Antibody variants against a DUF3791 domain-containing protein

The surface covered by this antibody Fv was a largely helical patch on a DUF3791 domain-containing protein from Bacteroidales, with basic, aromatic and acidic side chains all on display. Every structure and binding change that follows came from a computational model judging predicted interfaces, and none was measured.

The target sequence was: MDKYQTDTYKKIHFAVMAIEASARKAHLSGKEMHDRLKRQDLIHKRLFRYYEQLHTQSLEWVTDDTIETLHNWEQEEKESKVC

The starting design was: VH: QVQLVQSGAEVKKPGSSVKVSCKASGYYFTPGAISWVRQAPGQGLEYLGIIHANKGYINYNEKFKGRVTITADKSTSTAYMELSSLRSEDTAVYYCARVRERELFRNWSIDVWGQGTMVTVSS VL: DVVMTQSPLSLPVTLGQPASISCRSSQSLVSEDGDILLYWFQQRPGQSPRRLIYKGSKRSSGVPDRFSGSGSGTDFTLKISRVEAEDVGVYYCMQSIEFPLTFGQGTKLEIK

Co-folded model of the target and the binder:
């Protein structure tokens, strides 16, 4: 069977491109960006889940969406922890 | 830290237009997603529309179809709402509010409101 | 449009006593992720609304723990365990499962 055509492979490649572009724009290392996105489960809940809608957008559009979503989810987490 | 600062109160005549501004600060990617909601005196809250300048999408409440125009300027971190063909029943406080989404293009959480802009329509 | 119905519309309460506000939606507010897309806002006299509760039950930053939200599906409740003077105002529920965003009619909380 053709492993090159699996949905998982396509989603992983897309996520790597999005993470690297987001890291460059945010002036972070790829590891730092990946770790923050992973902590928020953003790779699965955004990049993989909405692959069909996102992969047709420009890399710039996806990059902005990724960075904005990361900041929003991190801010929401901080807000829920303050009592 | 997060702030939405709106333009000042306006008095307008029936048939004219009003444009209210909303300047966002204190968060990443301002203005981001901004919703507009109004409140007539002594009445409840009514959704007008939402814009996300960075992603290029807009939704309008169909009740206001053709009369409301929502725009944004990323360079000044400002969103705008224009209401045309004003009537006396358009007298209300107009609010902008920051919206954050958890699911792409849905699950819209209004979390921070501007101070409101009173628009009075009278002859 | 999703219809949001609040009750009561007027709620006089004695200081220190509990208050309960009901909100009912015309359809389920549960998202694909299992999140409850129901929000509560407080509007004190002369002020803009502020968010109290998001996702049905989560308190926003700076909201006292005497406020709690509960419910699922189409029936939701905001509770104030001990009403204080600063709680006077109008309370609104809102749904965000679909456009247009819609609000309940508001519940005016007053001190007896």
């Amino acid at each position: 069977m053709d492993k090159y055509q699996t949905d998982t492979y396509k989603k992983i490649h897309f996520a790597v491109m999005a993470i690297e572009a987001s890291a460059r724009k945010a002036h972070l290392s790829g590891k730092e960006m990946h770790d923050r996105l992973k902590r928020q489960d953003l790779i699965h809940k955004r990049l993989f889940r909405y692959y069909e809608q996102l992969h047709t957008q420009s890399l710039e559009w996806v990059t902005d969406d990724t960075i904005e979503t990361l900041h929003n989810w991190e801010q929401e987490e901080k807000e829920s922890k303050v009592c | 830290q997060v702030q939405l600062v709106q333009s000042g109160a306006e008095v307008k005549k029936p048939g004219s237009s009003v444009k209210v501004s909303c300047k966002a600060s204190g968060y990443y990617f301002t203005p981001g997603a901004i919703s507009w909601v109004r409140q007539a005196p002594g009445q409840g809250l009514e959704y007008l529309g939402i814009i996300h300048a960075n992603k290029g999408y807009i939704n309008y409440n169909e009740k206001f179809k053709g009369r409301v125009t929502i725009t944004a300027d990323k360079s000044t971190s400002t969103a705008y709402m224009e209401l045309s063909s004003l009537r006396s029943e358009d007298t209300a406080v107009y609010y902008c509010a920051r919206v954050r989404e958890r699911e792409l293009f849905r699950n819209w959480s209004i979390d921070v409101w501007g101070q409101g802009t009173m628009v009075t329509v009278s002859s | 449009d999703v219809v949001m119905t609040q009750s009561p519309l007027s709620l006089p309460v004695t200081l220190g006593q509990p208050a309960s506000i009901s909100c009912r939606s015309s359809q389920s507010l549960v998202s694909e992720d299992g999140d409850i897309l129901l929000y509560w806002f407080q509007q004190r006299p002369g002020q803009s609304p502020r968010r109290l509760i998001y996702k049905g039950s989560k308190r926003s930053s700076g909201v006292p723990d005497r406020f709690s939200g509960s419910g699922s599906g189409t029936d939701f409740t905001l509770k104030i365990s001990r009403v204080e003077a600063e709680d006077v105002g109008v309370y609104y529920c809102m749904q965000s499962i679909e456009f247009p965003l819609t609000f309940g009619q508001g519940t005016k909380l007053e001190i007896k």

We will mark the antibody's heavy and light chain residues with H: and L:, leaving target residues without a prefix. Numbering is sequential along each chain.

At the outset, the first two heavy chain loops lay along the target from Trp61 to His71. The third, CDR-H3, reached from Arg46 and Tyr50 across to Glu79, while L:Asp33 paired with Arg49.

The first mutant changed H:proline 31 to tyrosine, H:arginine 100 to isoleucine and L:serine 61 to alanine. In this model, it appeared better at binding the target. The proline in CDR-H1 had no lasting contact, whereas the tyrosine lay against Glu68 and His71 and made a backbone hydrogen bond to Asn72. Nearby, H:Tyr28 let go of Ile67 and His71. H:Ile100 stayed against Asn72 but gave up the arginine's salt bridge to Glu79, and L:Ala61 lost only faint contacts. The tyrosine's broad ring was a plausible source of the gain, though it was not tested alone. This became the working design.

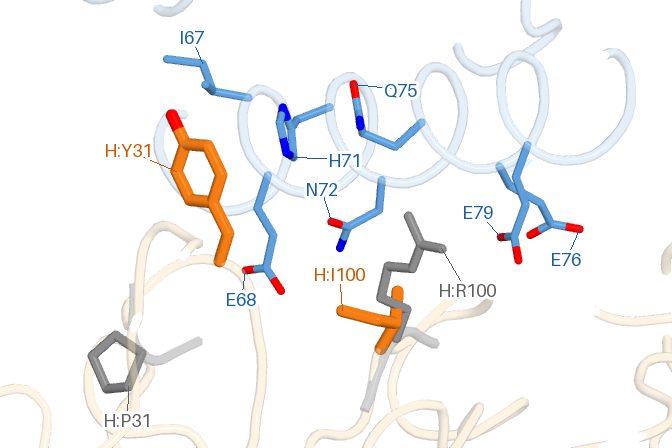
H:arginine 100 to isoleucine and H:proline 31 to tyrosine near Glu68, His71, Asn72 and Glu79, with old side chains gray, new ones orange and target residues blue. Throughout, dashed lines are the polar contacts of just the one model drawn; some don't hold up in repeat predictions, and the text doesn't count them.

The next mutant changed H:glutamate 103 to glutamine, and the computed call was that binding was flat. Both side chains only grazed Arg46 and Tyr50 from CDR-H3, so removing the negative charge broke no salt bridge. The edit was set aside.

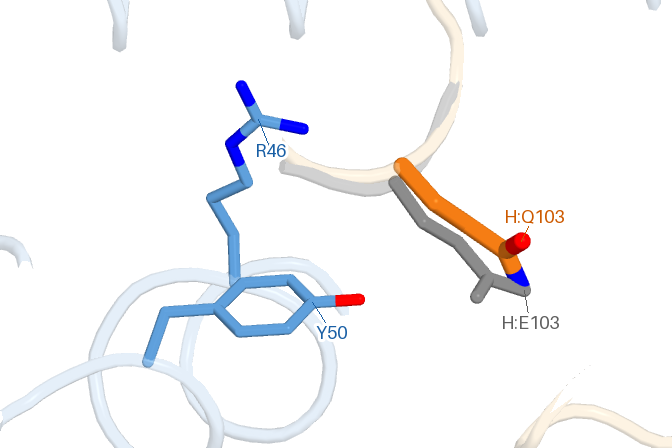
H:glutamate 103 to glutamine, beside Arg46 and Tyr50.

Returning H:tyrosine 31 to proline while changing H:leucine 104 to phenylalanine seemed to diminish predicted affinity. The proline surrendered the contacts with Glu68, His71 and Asn72. In CDR-H3, the leucine had nestled among Arg46, Tyr50, Gln53 and Leu54; the larger phenylalanine traded Arg46 for Trp61, and the antibody shifted on the target. Either edit could have been responsible, and neither was kept.

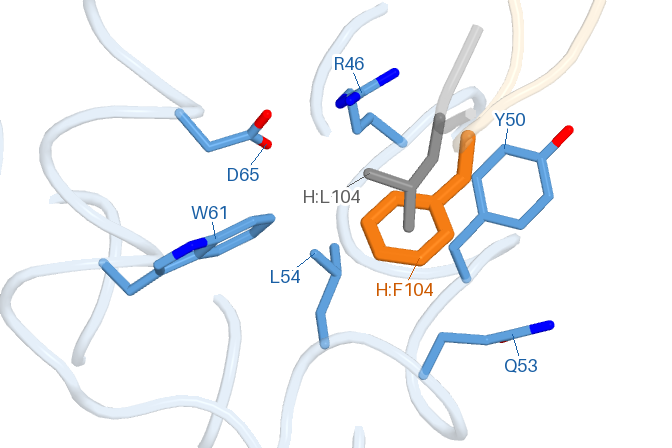
H:leucine 104 to phenylalanine, among Arg46, Tyr50, Gln53, Leu54 and Trp61.

Then came H:histidine 52 to isoleucine, L:glutamate 32 to aspartate and L:alanine 61 to histidine. In the model, this mutant appeared far worse at binding than the working design. Isoleucine could not supply the hydrogen bond from CDR-H2 to Glu68, and its neighbors H:Asn54 and H:Lys55 lost polar contacts too. In CDR-L1, the aspartate lost the salt bridge to Arg49, probably because it was a carbon shorter. A new hydrogen bond from L:His61 to the Glu79 backbone apparently did not compensate, and the edits were dropped.

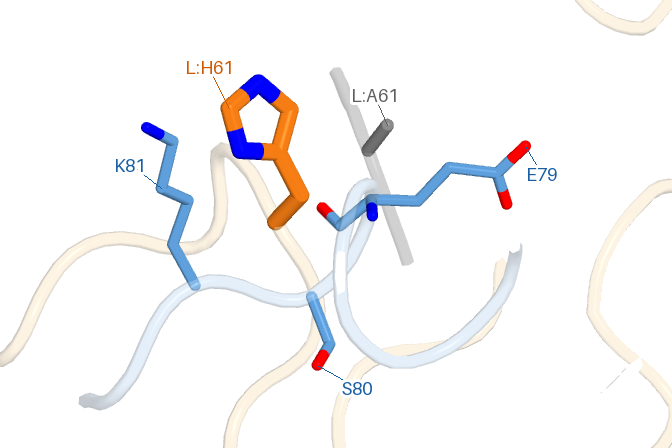
L:alanine 61 to histidine, near Glu79, Ser80 and Lys81.

For H:valine 99 to alanine, the prediction was that binding went up. Neither side chain held a contact with the target, and H:Lys55 actually lost its salt bridge to Glu68, so the contacts did not explain the gain. Perhaps a smaller residue at the base of CDR-H3 let the loop settle differently. The alanine joined the working design.

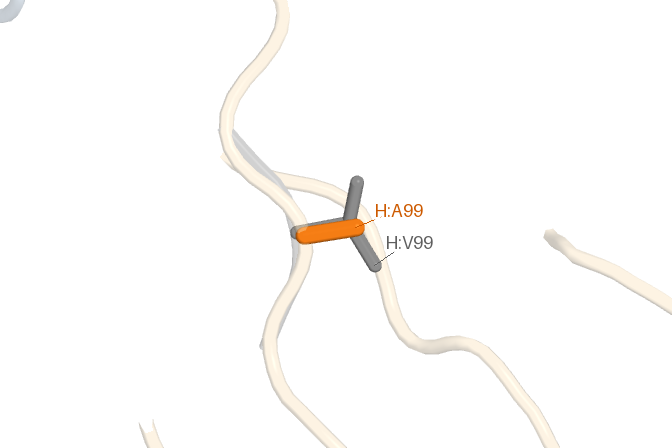
H:valine 99 to alanine, with no target residue close enough to draw.

Changing H:glutamate 103 to glutamine together with L:serine 31 to asparagine seemed to enhance predicted affinity. The glutamine brushed Arg49 as well as Arg46 and Tyr50, while the CDR-L1 residue had no stable target contact before or after. Elsewhere, H:Lys55 recovered its bridge to Glu68, and H:Arg102 lost some contact with Trp73 and Glu76. Because the glutamine had been neutral earlier, the gain may have involved the asparagine or the newly present H:Ala99, but the contacts gave no clear answer. Both edits were carried forward.

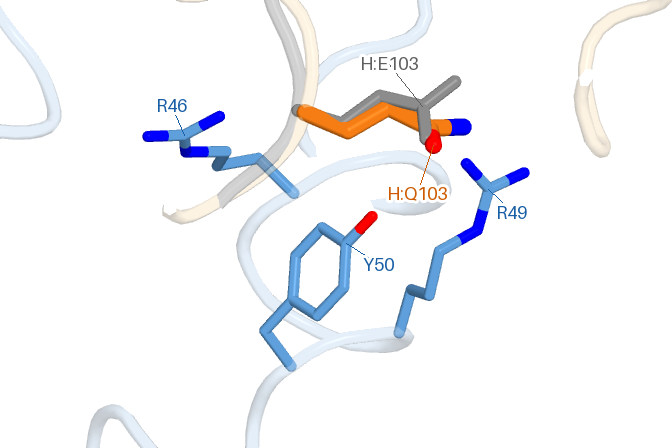
H:glutamate 103 to glutamine, beside Arg46, Arg49 and Tyr50.

In this model, returning L:alanine 61 to serine left the antibody no better or worse at binding. The serine in CDR-L2 gained a backbone hydrogen bond to Glu79, where alanine had made no regular contact. At the rim of an interface, such a bond may simply replace one to water. The working design kept alanine.

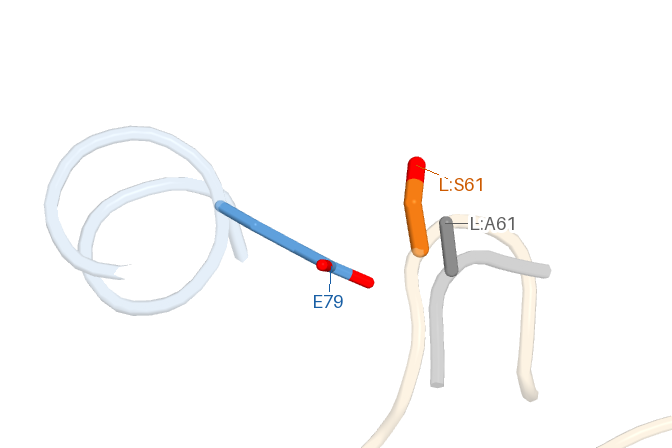
L:alanine 61 to serine, next to Glu79.

Another mutant combined H:histidine 52 to tyrosine, H:leucine 104 to phenylalanine and L:aspartate 33 to tryptophan. The computed call put binding far down. The tyrosine preserved the histidine's contacts with Glu68, but the phenylalanine again left Arg46 for Trp61. The tryptophan leaned on Arg49 without the aspartate's salt bridge and lost touch with Lys45. The antibody also moved, and H:Asn54 lost its hydrogen bond to Asp64. Added bulk and a missing charge pair were both plausible causes, and none of the edits was retained.

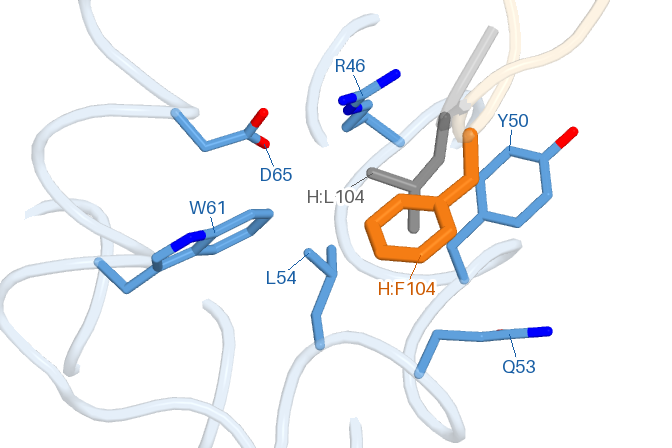
H:leucine 104 to phenylalanine, with Arg46, Tyr50, Leu54 and Trp61 around it.

Changing H:tyrosine 31 to valine and H:glutamate 101 to arginine seemed to diminish predicted affinity greatly. The valine reached only Glu68. In CDR-H3, the glutamate had paired with Arg46 while sitting near the like charges of Asp65 and Glu68. Arginine reversed that arrangement, bridging to the acids but bringing its positive charge close to Arg46. Meanwhile, H:Lys55 lost its own bridges to those acids, suggesting that the arginine had merely taken over its partners. The working design stood.

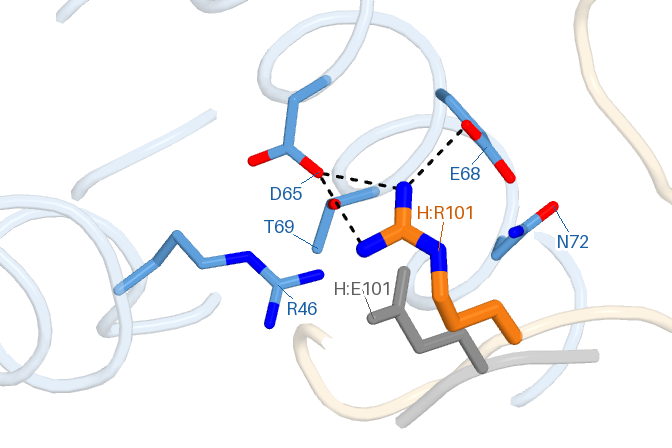
H:glutamate 101 to arginine, among Arg46, Asp65, Glu68 and Asn72.

In the model, H:leucine 104 to aspartate appeared to leave the antibody far worse at binding. The leucine's contacts with Tyr50, Gln53 and Leu54 vanished, leaving just a glancing touch on Arg46. You might expect an acid to suit a nearby arginine, but no salt bridge appeared. This lone edit suggested that the site favored a nonpolar side chain, which can be buried without the cost of stripping water from a charge. Leucine stayed.

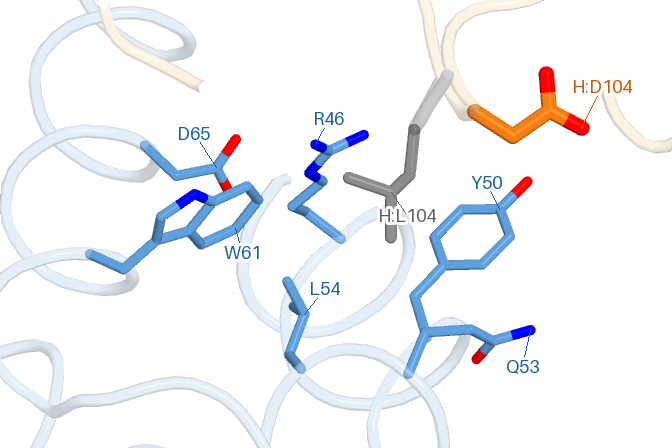
H:leucine 104 to aspartate, shown with Arg46, Tyr50, Gln53 and Leu54.

For H:leucine 104 to arginine with L:aspartate 33 to tyrosine, the forecast had binding sharply down. Of the leucine's partners, the arginine kept only Tyr50. The new tyrosine rested against Arg49 and Tyr50 and hydrogen bonded to the Arg49 backbone, but the antibody shifted, and Arg49 lost its salt bridges to both L:Asp33 and L:Glu32. Adding positive charge and removing negative charge probably suited this basic stretch poorly. The mutant was discarded.

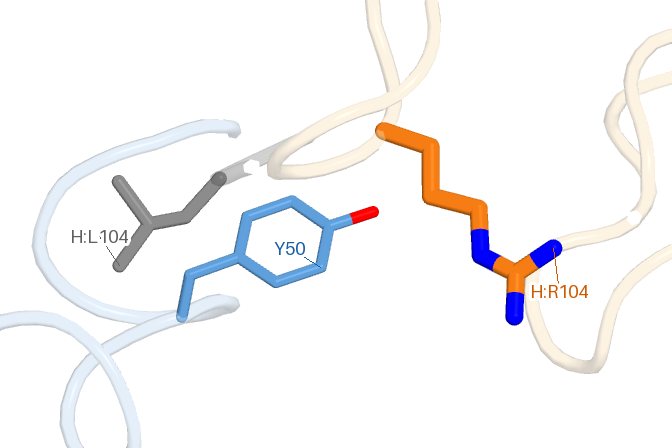
H:leucine 104 to arginine near Tyr50, with the previous antibody overlaid on the new pose.

Changing H:asparagine 54 to tyrosine and L:arginine 59 to methionine seemed to lower modelled affinity. The tyrosine kept the hydrogen bond from CDR-H2 to Asp64 and added close contact with it. In CDR-L2, where the arginine had no firm partner, the methionine touched Cys83 and bonded backbone to backbone with Lys81. These added contacts did not explain the decline, and neither edit went forward.

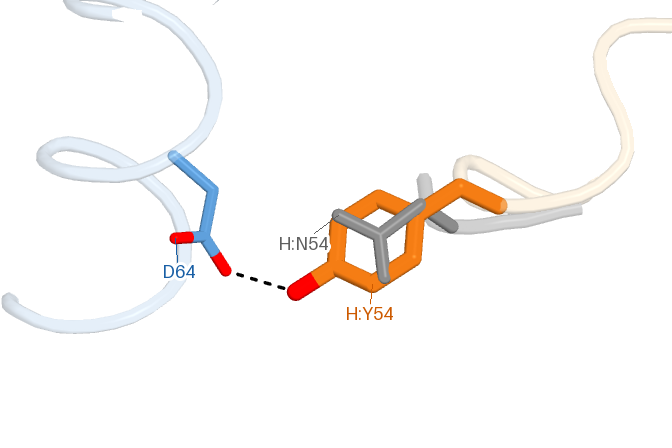
H:asparagine 54 to tyrosine, next to Asp64.

In this model, L:arginine 59 to threonine appeared to make binding neither better nor worse. Neither residue engaged the target consistently, so the arginine's length and charge probably mattered little here. The working design was unchanged.

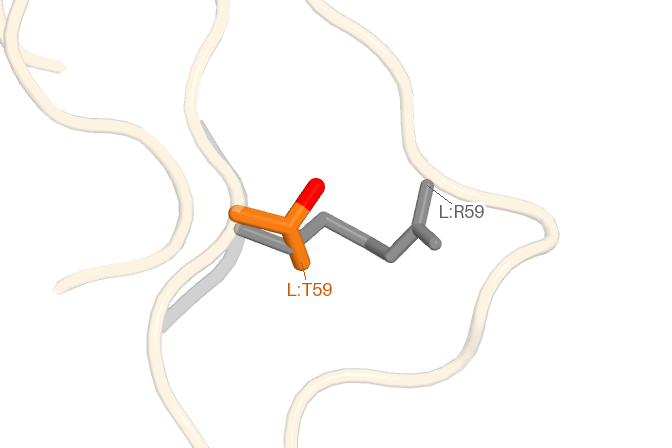
L:arginine 59 to threonine, with no target residue near enough to show.

The next mutant changed H:threonine 30 to tyrosine, H:glutamate 101 to methionine and H:phenylalanine 105 to valine. The computed call was that binding was down. H:Tyr30 only skimmed Glu68, as the threonine had. The methionine removed the like-charge encounter with Asp65 and Glu68 but sacrificed the bridge to Arg46, and it gained a backbone hydrogen bond to Asn72 while H:Tyr31 lost one. The small valine no longer reached Trp61 from CDR-H3. Losing either the salt bridge or the aromatic contact could have mattered, and the edits were left behind.

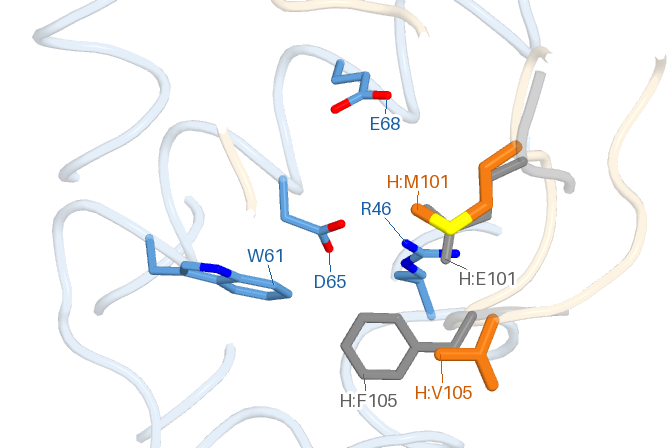
H:glutamate 101 to methionine and H:phenylalanine 105 to valine, near Arg46, Trp61, Asp65 and Glu68.

Changing H:tyrosine 31 to histidine and H:phenylalanine 105 to serine seemed to diminish predicted affinity. The histidine still lay against Glu68 and His71, though without the backbone bond to Asn72. The serine, like valine before it, lost Trp61. That shared loss suggested a role for the phenylalanine ring, although neither mutant isolated it. The working design kept both of its residues.

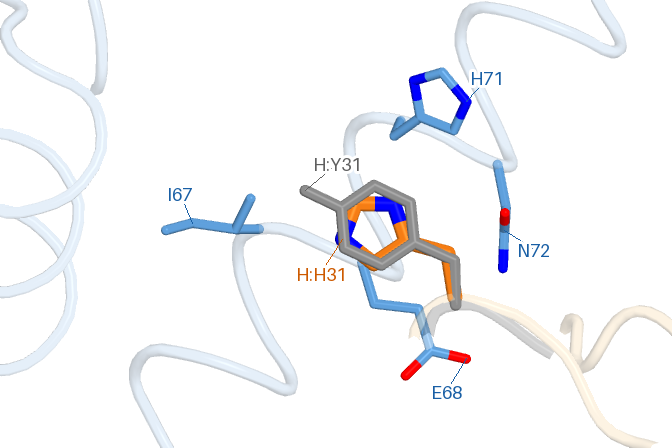
H:tyrosine 31 to histidine, beside Ile67, Glu68, His71 and Asn72.

A further mutant changed H:lysine 55 to threonine, H:leucine 104 to isoleucine and L:lysine 55 to tyrosine. In the model, it appeared far worse at binding. H:Thr55 still touched Trp61 but lacked the lysine's backbone bond to it and its salt bridges to Asp65 and Glu68. L:Tyr55 replaced a salt bridge to Glu76 with a hydrogen bond, and H:Ile104 exchanged Gln53 for Trp61. Removing positive charges opposite an acidic surface was a likely cost, though the isoleucine's different branching may have contributed. These edits were not adopted.

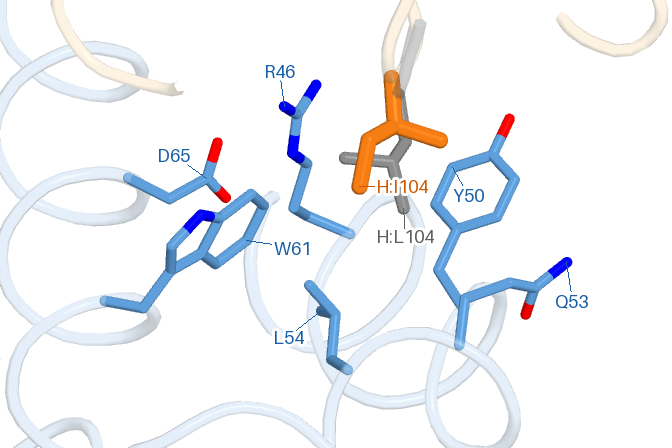
H:leucine 104 to isoleucine, among Arg46, Tyr50, Gln53, Leu54 and Trp61.

The best design overall therefore carried H:proline 31 to tyrosine, H:valine 99 to alanine, H:arginine 100 to isoleucine, H:glutamate 103 to glutamine, L:serine 31 to asparagine and L:serine 61 to alanine. It was predicted to bind far better than the start, and its interface was modelled with confidence.

Its sequence was: VH: QVQLVQSGAEVKKPGSSVKVSCKASGYYFTYGAISWVRQAPGQGLEYLGIIHANKGYINYNEKFKGRVTITADKSTSTAYMELSSLRSEDTAVYYCARAIERQLFRNWSIDVWGQGTMVTVSS VL: DVVMTQSPLSLPVTLGQPASISCRSSQSLVNEDGDILLYWFQQRPGQSPRRLIYKGSKRSAGVPDRFSGSGSGTDFTLKISRVEAEDVGVYYCMQSIEFPLTFGQGTKLEIK

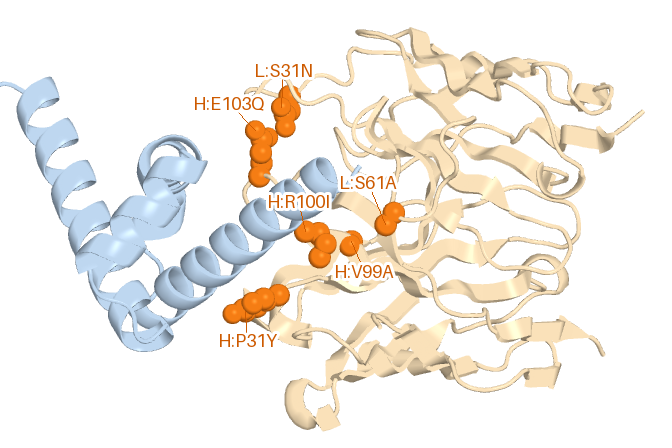
The whole final complex, with the target pale blue, the antibody pale orange and the side chains that differ from the start as orange spheres.

So what did this target want from a binder? The predictions most clearly favored a medium-sized nonpolar side chain, H:Leu104, among Arg46, Tyr50, Gln53 and Leu54. They also favored the small H:Ala99, although it made no lasting target contact. On the less direct evidence of combined edits, they favored aromatic rings, with H:Tyr31 against Glu68 and His71 and H:Phe105 against Trp61, and hydrogen bonding side chains, with H:His52 at Glu68 and H:Asn54 at Asp64.

The preferred charges complemented the target's: H:Glu101 faced Arg46, L:Glu32 and L:Asp33 faced Arg49, H:Lys55 faced Asp65 and Glu68, and L:Lys55 faced Glu76. The predictions argued against putting a charge or a bulky ring in place of H:Leu104, shrinking those aromatic side chains, or giving up these salt bridges in return for extra contacts at the rim.